Reading mutations in a minibinder against RelE

The target is the addiction module toxin RelE, from Alphaproteobacteria.

Target sequence: MQTVIETAHFLRRADASGMTEADRAALVTMIARHPDAGDVIAGTGGVRKVRFGAEGRGKSGSHRVITFFTGPDLPVFLITIYSKGEKANLSKAERNDLAKLTKILVETYRAKVRPLRAVE

Starting binder sequence: NKPPSSPLMKDFLIFFKEVMRNFKKEVEAYVREMKKLVGGKALRELEALEREMNGHFRKFDRVMREAEDKTDVN

All structures and outcomes here are predicted by a model rather than measured, and real binding may differ.

Q: Binder residue I14, in the first helix, rests against the target's H9. A quick check on I to T at position 14: gain, loss, or wash?

A: A predicted wash. Threonine still reaches target H9, so the smaller side chain seems sufficient. Only improvements are carried forward, and the start remains the best design so far.

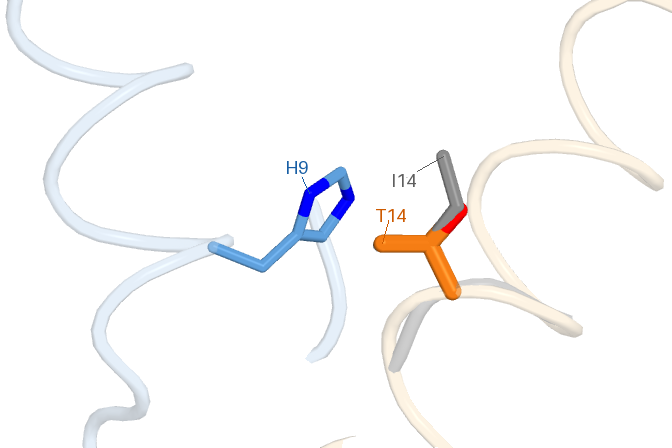
I to T at position 14 beside target H9, with the old side chain gray, the new one orange and the target blue. Here and below, any dashes link polar atoms that lie close in one sampled model; the text follows the consensus of the predictions, so the two can differ.

Q: In the binder's second helix, H56 lies against target E107 and T108. What's the verdict on H to G at position 56?

A: Unfavourable, with weaker predicted binding. Glycine only grazes target I104 and T108. It also makes a backbone more flexible, which may unsettle this helix.

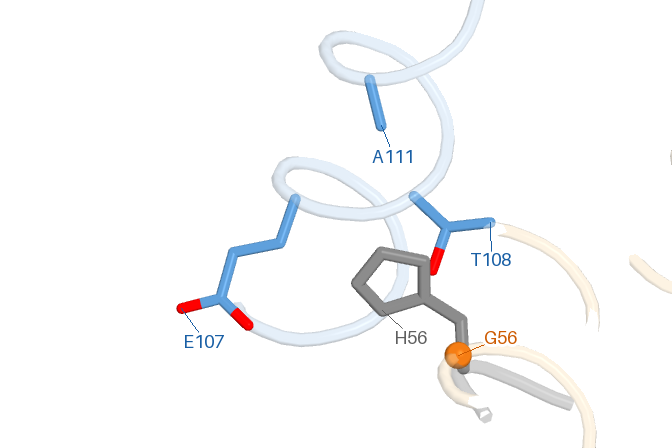
H to G at position 56, with target E107, T108 and A111.

Q: Binder F23 contacts target L105, T108 and Y109. Does F to H at position 23 give the target a stronger partner?

A: No, an equivalent one is predicted. Histidine keeps target T108 and Y109, trades L105 for K112, and hydrogen bonds to the T108 backbone. The polar gain may offset the hydrophobic loss.

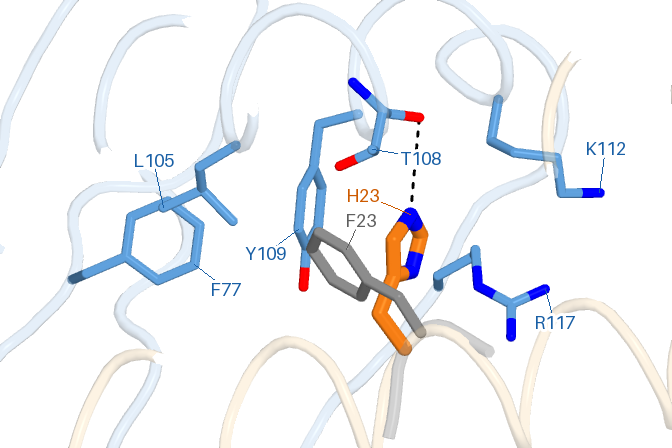
F to H at position 23, with target L105, T108, Y109 and K112.

Q: Return to binder H56, beside target E107 and T108. What happens to affinity with H to F at position 56?

A: Predicted affinity holds steady. Phenylalanine keeps those neighbours and adds target A111, suggesting that histidine's polar atoms are dispensable.

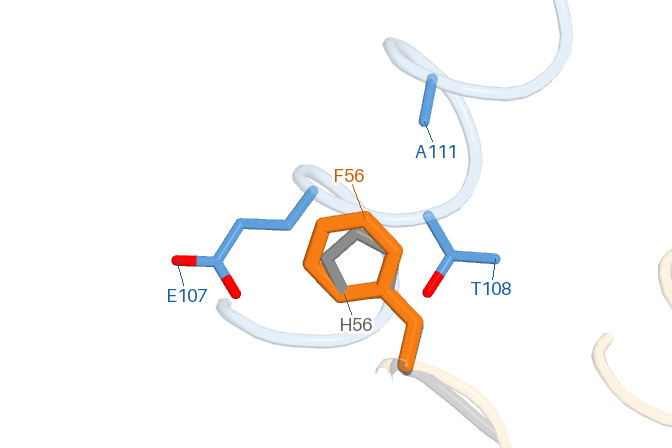
H to F at position 56, with target E107, T108 and A111.

Q: Binder S5, in a loop, brushes target E94, while F60 in the second helix meets target L101 and I104. Could S to N at position 5, with F to L at position 60, boost binding?

A: No, binding is expected to stay level. Both new residues keep the same neighbours, and leucine appears to cover this hydrophobic patch adequately without a ring.

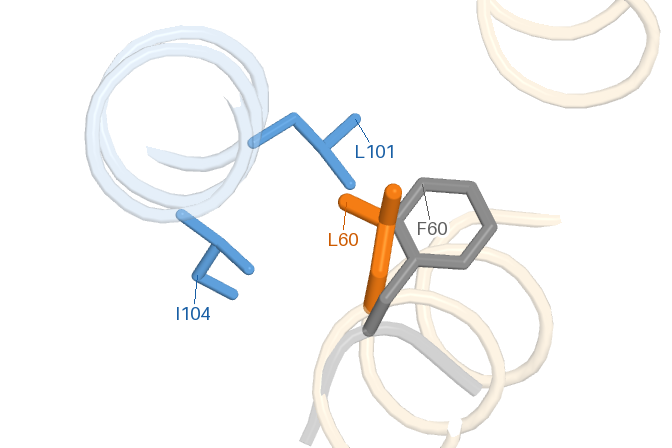
F to L at position 60, with target L101 and I104.

Q: Binder M34 touches target V119, and binder E52 forms a salt bridge with target R114. Are M to W at position 34 and E to L at position 52 worth making?

A: Not for binding, as no change is expected. Tryptophan finds no lasting contact, and leucine gives up the bridge to lean on target A111. The old interactions may contribute little, or the changes may cancel.

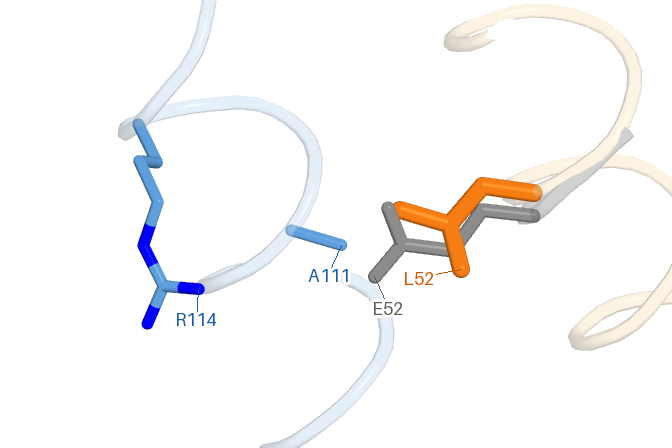
E to L at position 52, with target A111 and R114.

Q: F16, in the binder's first helix, nestles against target L101, T102 and L105. Is F to W at position 16 a gain, a loss, or a wash?

A: A predicted loss. Tryptophan keeps those contacts and adds target F68 and F77, but binder F23, E26 and M34 lose contacts farther along. The bulkier ring may shift how the helix sits, though similar losses also occur in neutral variants.

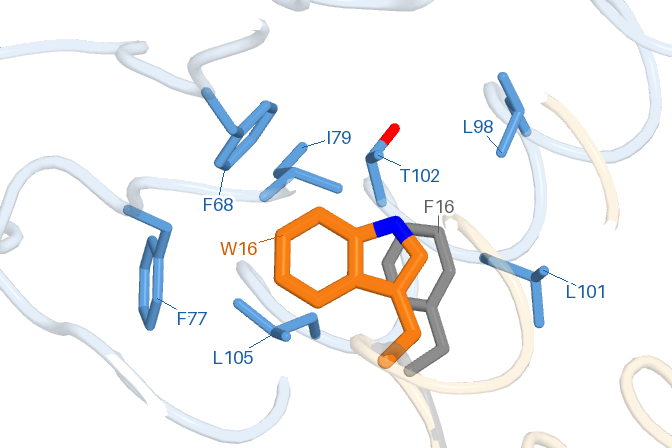
F to W at position 16, with target F68, F77, L101, T102 and L105.

Q: Binder M9 lies against target E94 and L98, while binder L46 hardly reaches target L116. What's the verdict on M to I at position 9 with L to M at position 46?

A: Neutral, with predicted binding unchanged. Isoleucine keeps target E94 and L98, apparently an adequate hydrophobic substitute, and the new methionine has no consistent partner.

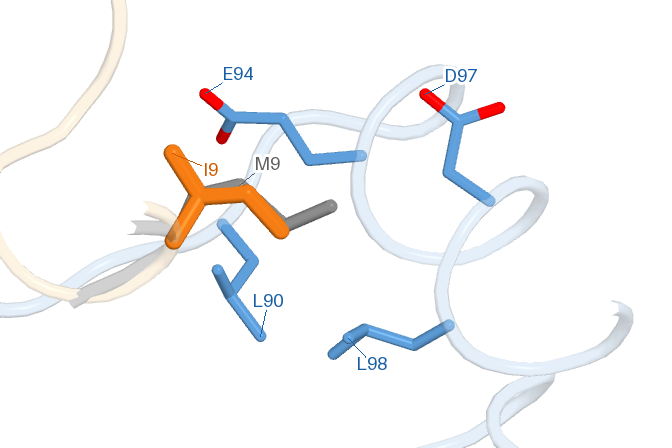
M to I at position 9, with target E94 and L98.

Q: Binder F12 sits among target V47, I66, I79, L90 and L98, and binder K70 pairs with the charge of target D97. Do F to K at position 12 and K to G at position 70 make a stronger partner?

A: No, a far weaker one is predicted. The model cannot place this binder reliably, so its contacts are unknown. Burying a charge in a hydrophobic pocket is a plausible cause, but glycine also removes a salt bridge, and the effects cannot be separated.

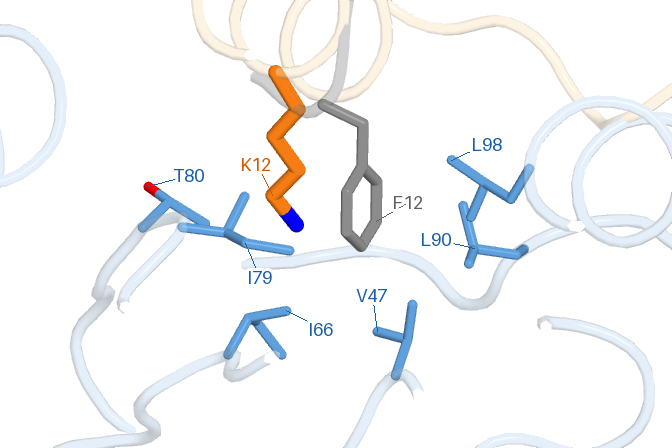
F to K at position 12, laid onto the earlier design's pose, with target V47, I66, I79, L90 and L98.

Q: Stay with binder F12 in that same pocket. What happens to affinity with F to W at position 12?

A: Predicted affinity falls sharply. Tryptophan still meets target V47, I66, I79 and L98, but loses L90. That modest change hardly explains so large a fall; the double ring may fit the pocket poorly.

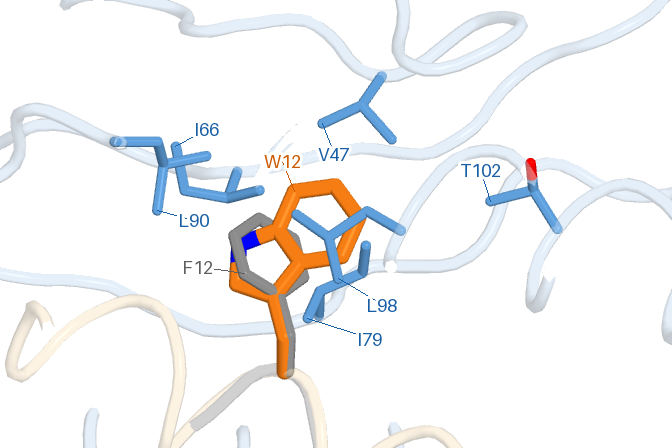
F to W at position 12, with target V47, I66, I79, L90 and L98.

Q: In the binder's second helix, E52 bridges to target R114, and V63 touches target K100, L101 and I104. Could E to D at position 52 with V to R at position 63 boost binding?

A: No, the pair is predicted to reduce it. The shorter aspartate loses the bridge and only skims target A111. Arginine keeps target K100 and I104 but loses L101, and brings its positive charge close to that of K100. Repulsion may contribute, although neither mutation is tested alone.

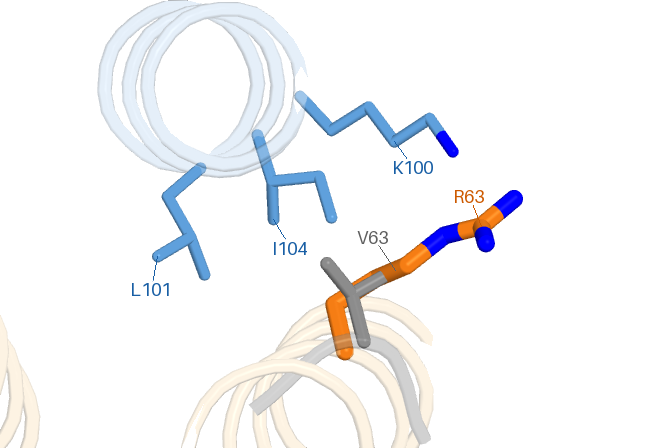
V to R at position 63, with target K100, L101 and I104.

Q: Binder F15 covers the target's loop residue T7 and strand residues F77 and I79. Is F to I at position 15 worth it?

A: Probably not, since binding is predicted to fall. Isoleucine keeps target T7 and I79 and adds H9, but loses F77. Nearby, binder E18 loses its hydrogen bond to the backbone of target A8. The ring's reach probably helps seat this stretch of helix.

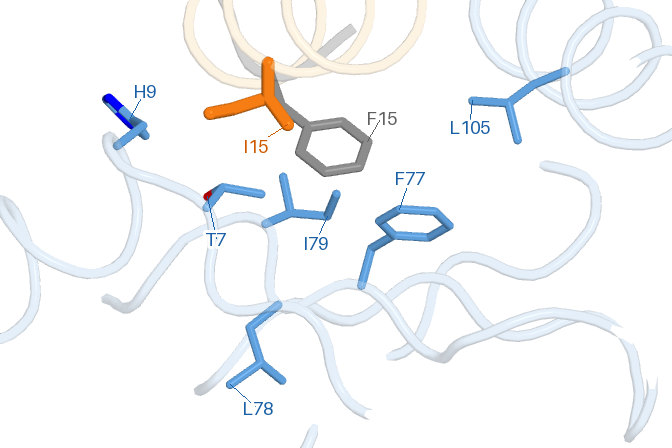
F to I at position 15, with target T7, H9, F77 and I79.

Q: Binder A42 touches target A118, and binder H56 meets target E107 and T108. Take A to R at position 42 with H to N at position 56: gain, loss, or wash?

A: A wash, by prediction. Both new side chains make only glancing contact. Since asparagine is tolerated here despite that, glycine's earlier penalty may owe more to flexibility than to lost packing.

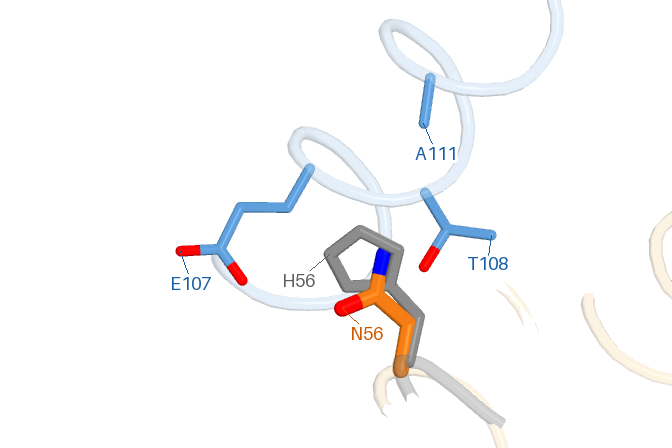
H to N at position 56, with target E107, T108 and A111.

Q: Binder H56 borders target E107 and T108, while binder K59 lies along target I104 and forms a salt bridge with E107. What's the verdict on H to Y at position 56 with K to E at position 59?

A: Neutral, with no change in modelled binding. Tyrosine keeps histidine's contacts and adds target A111. Glutamate keeps target I104 but loses the bridge, which is perhaps minor or compensated by the tyrosine.

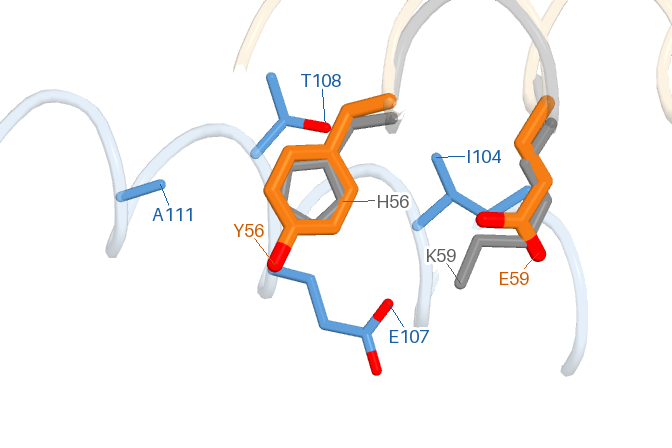
H to Y at position 56 and K to E at position 59, with target I104, E107, T108 and A111.

Q: Binder E45, in the second helix, just brushes target R117 and A118. Does E to Q at position 45 give the target a stronger partner?

A: No, a comparable one is expected. Glutamine makes no persistent contact, so the charge at this peripheral position probably matters little.

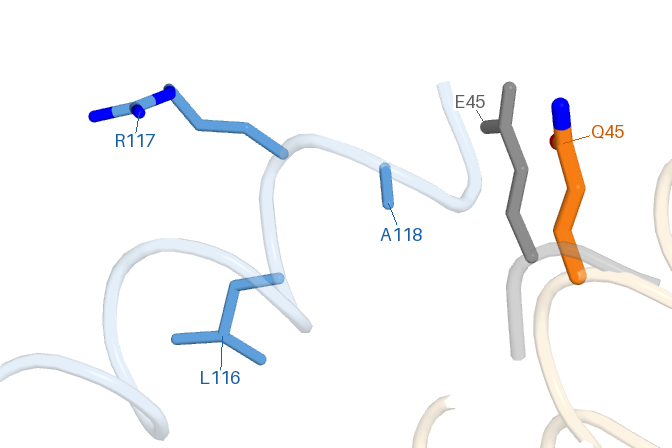
E to Q at position 45, with target L116, R117 and A118.

Q: Consider binder F23 again, against target L105, T108 and Y109. What happens to affinity with F to M at position 23?

A: Predicted affinity rises, and this variant becomes the best design so far. Methionine lies against target T108, Y109 and K112. Histidine reaches the same residues without a gain, so the contacts alone do not explain it. A flexible, nonpolar chain may fit this surface better than either ring.

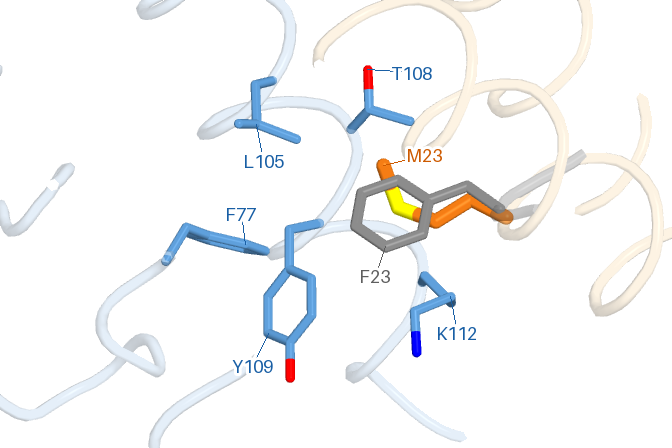
F to M at position 23, with target L105, T108, Y109 and K112.

Q: With M23 in place, binder L49 and A67, both in the second helix, only graze target A111 and D97, respectively. Could L to W at position 49 with A to I at position 67 boost binding?

A: Yes, a boost is predicted, and both mutations join M23 in the best design so far. Tryptophan hydrogen bonds to the backbone of target A111 and rests against K112 and P115. Isoleucine reaches target D97 and L101. Larger side chains seem to fill unused space, though neither can take the credit alone.

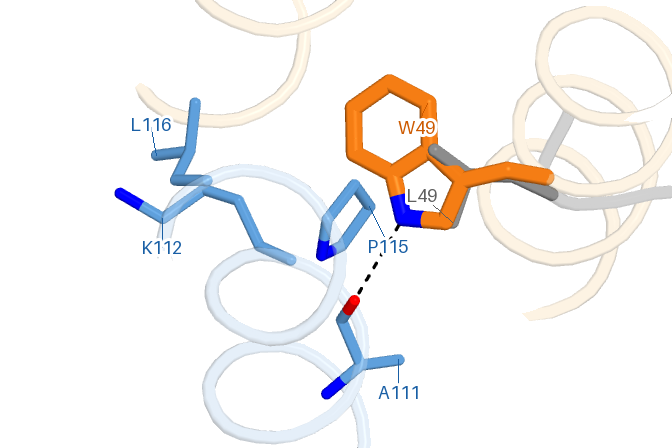
L to W at position 49, with target A111, K112 and P115.

Q: Binder L8 now touches target A88 and L90, and binder F12 occupies the pocket of target V47, I66, I79, L90 and L98. Are L to E at position 8 and F to Y at position 12 worth making?

A: Not for binding; no change is expected, and neither is kept. Glutamate retains only target A88, while tyrosine preserves the pocket contacts and adds target T80. The pocket seems to accept a ring shaped like phenylalanine's, even with a hydroxyl attached.

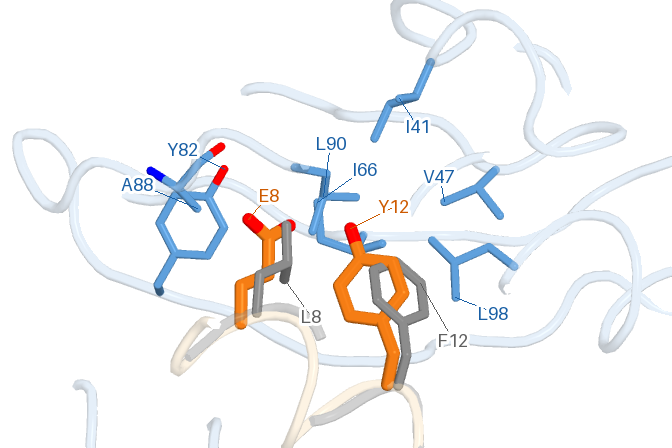
F to Y at position 12 and L to E at position 8, with target V47, I66, A88, L90 and L98.

Q: Binder I67 sits against target D97 and L101. A quick check on I to H at position 67: gain, loss, or wash?

A: A predicted wash, so isoleucine stays. Histidine hydrogen bonds to target D97, and binder V63 regains contact with target K100 and L101. These interactions may make up for the isoleucine's packing.

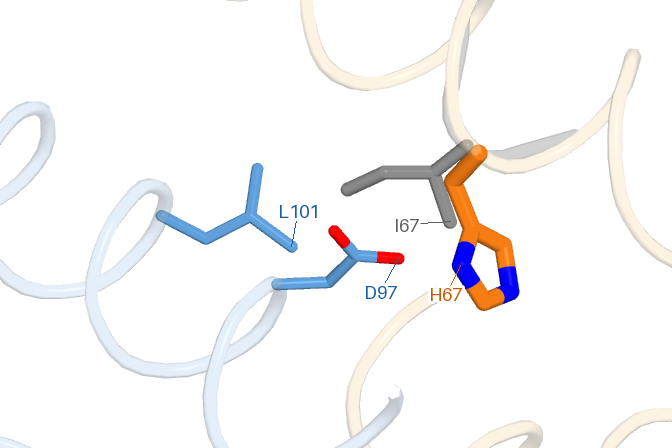
I to H at position 67, with target D97 and L101.

The best design overall carries F to M at position 23, L to W at position 49 and A to I at position 67. It is predicted to bind far better than the start, with a confidently modelled interface.

Final binder sequence: NKPPSSPLMKDFLIFFKEVMRNMKKEVEAYVREMKKLVGGKALRELEAWEREMNGHFRKFDRVMREIEDKTDVN

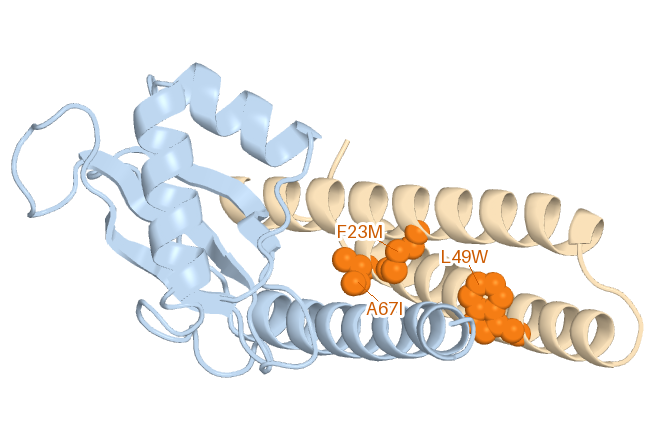
The whole final complex, with the target pale blue, the binder pale orange and the side chains that differ from the start as orange spheres.

For this target, the predictions favour a closely fitted aromatic cluster on the binder's first helix. Position 12 suits phenylalanine in the pocket of target V47, I66, I79, L90 and L98, with tyrosine tolerated in a paired variant. Phenylalanine is also preferred over isoleucine at position 15, facing target F77 and I79, and over tryptophan at position 16, facing target L101, T102 and L105. Binder D11 and E18 add hydrogen bonds around target H9, although no variant tests them.

Farther along, the predictions favour methionine at position 23, against target T108, Y109 and K112. On the second helix they favour tryptophan at position 49 together with isoleucine at position 67, where histidine serves about equally well. Positions 9 and 60 appear to accept another hydrophobic residue, and position 56 takes a range of side chains.

The predictions argue against tryptophan at position 12 or 16, isoleucine at position 15 and glycine at position 56. Less certainly, because the mutations come in pairs, they also discourage a charge in the pocket at position 12 and a positive side chain at position 63, next to target K100.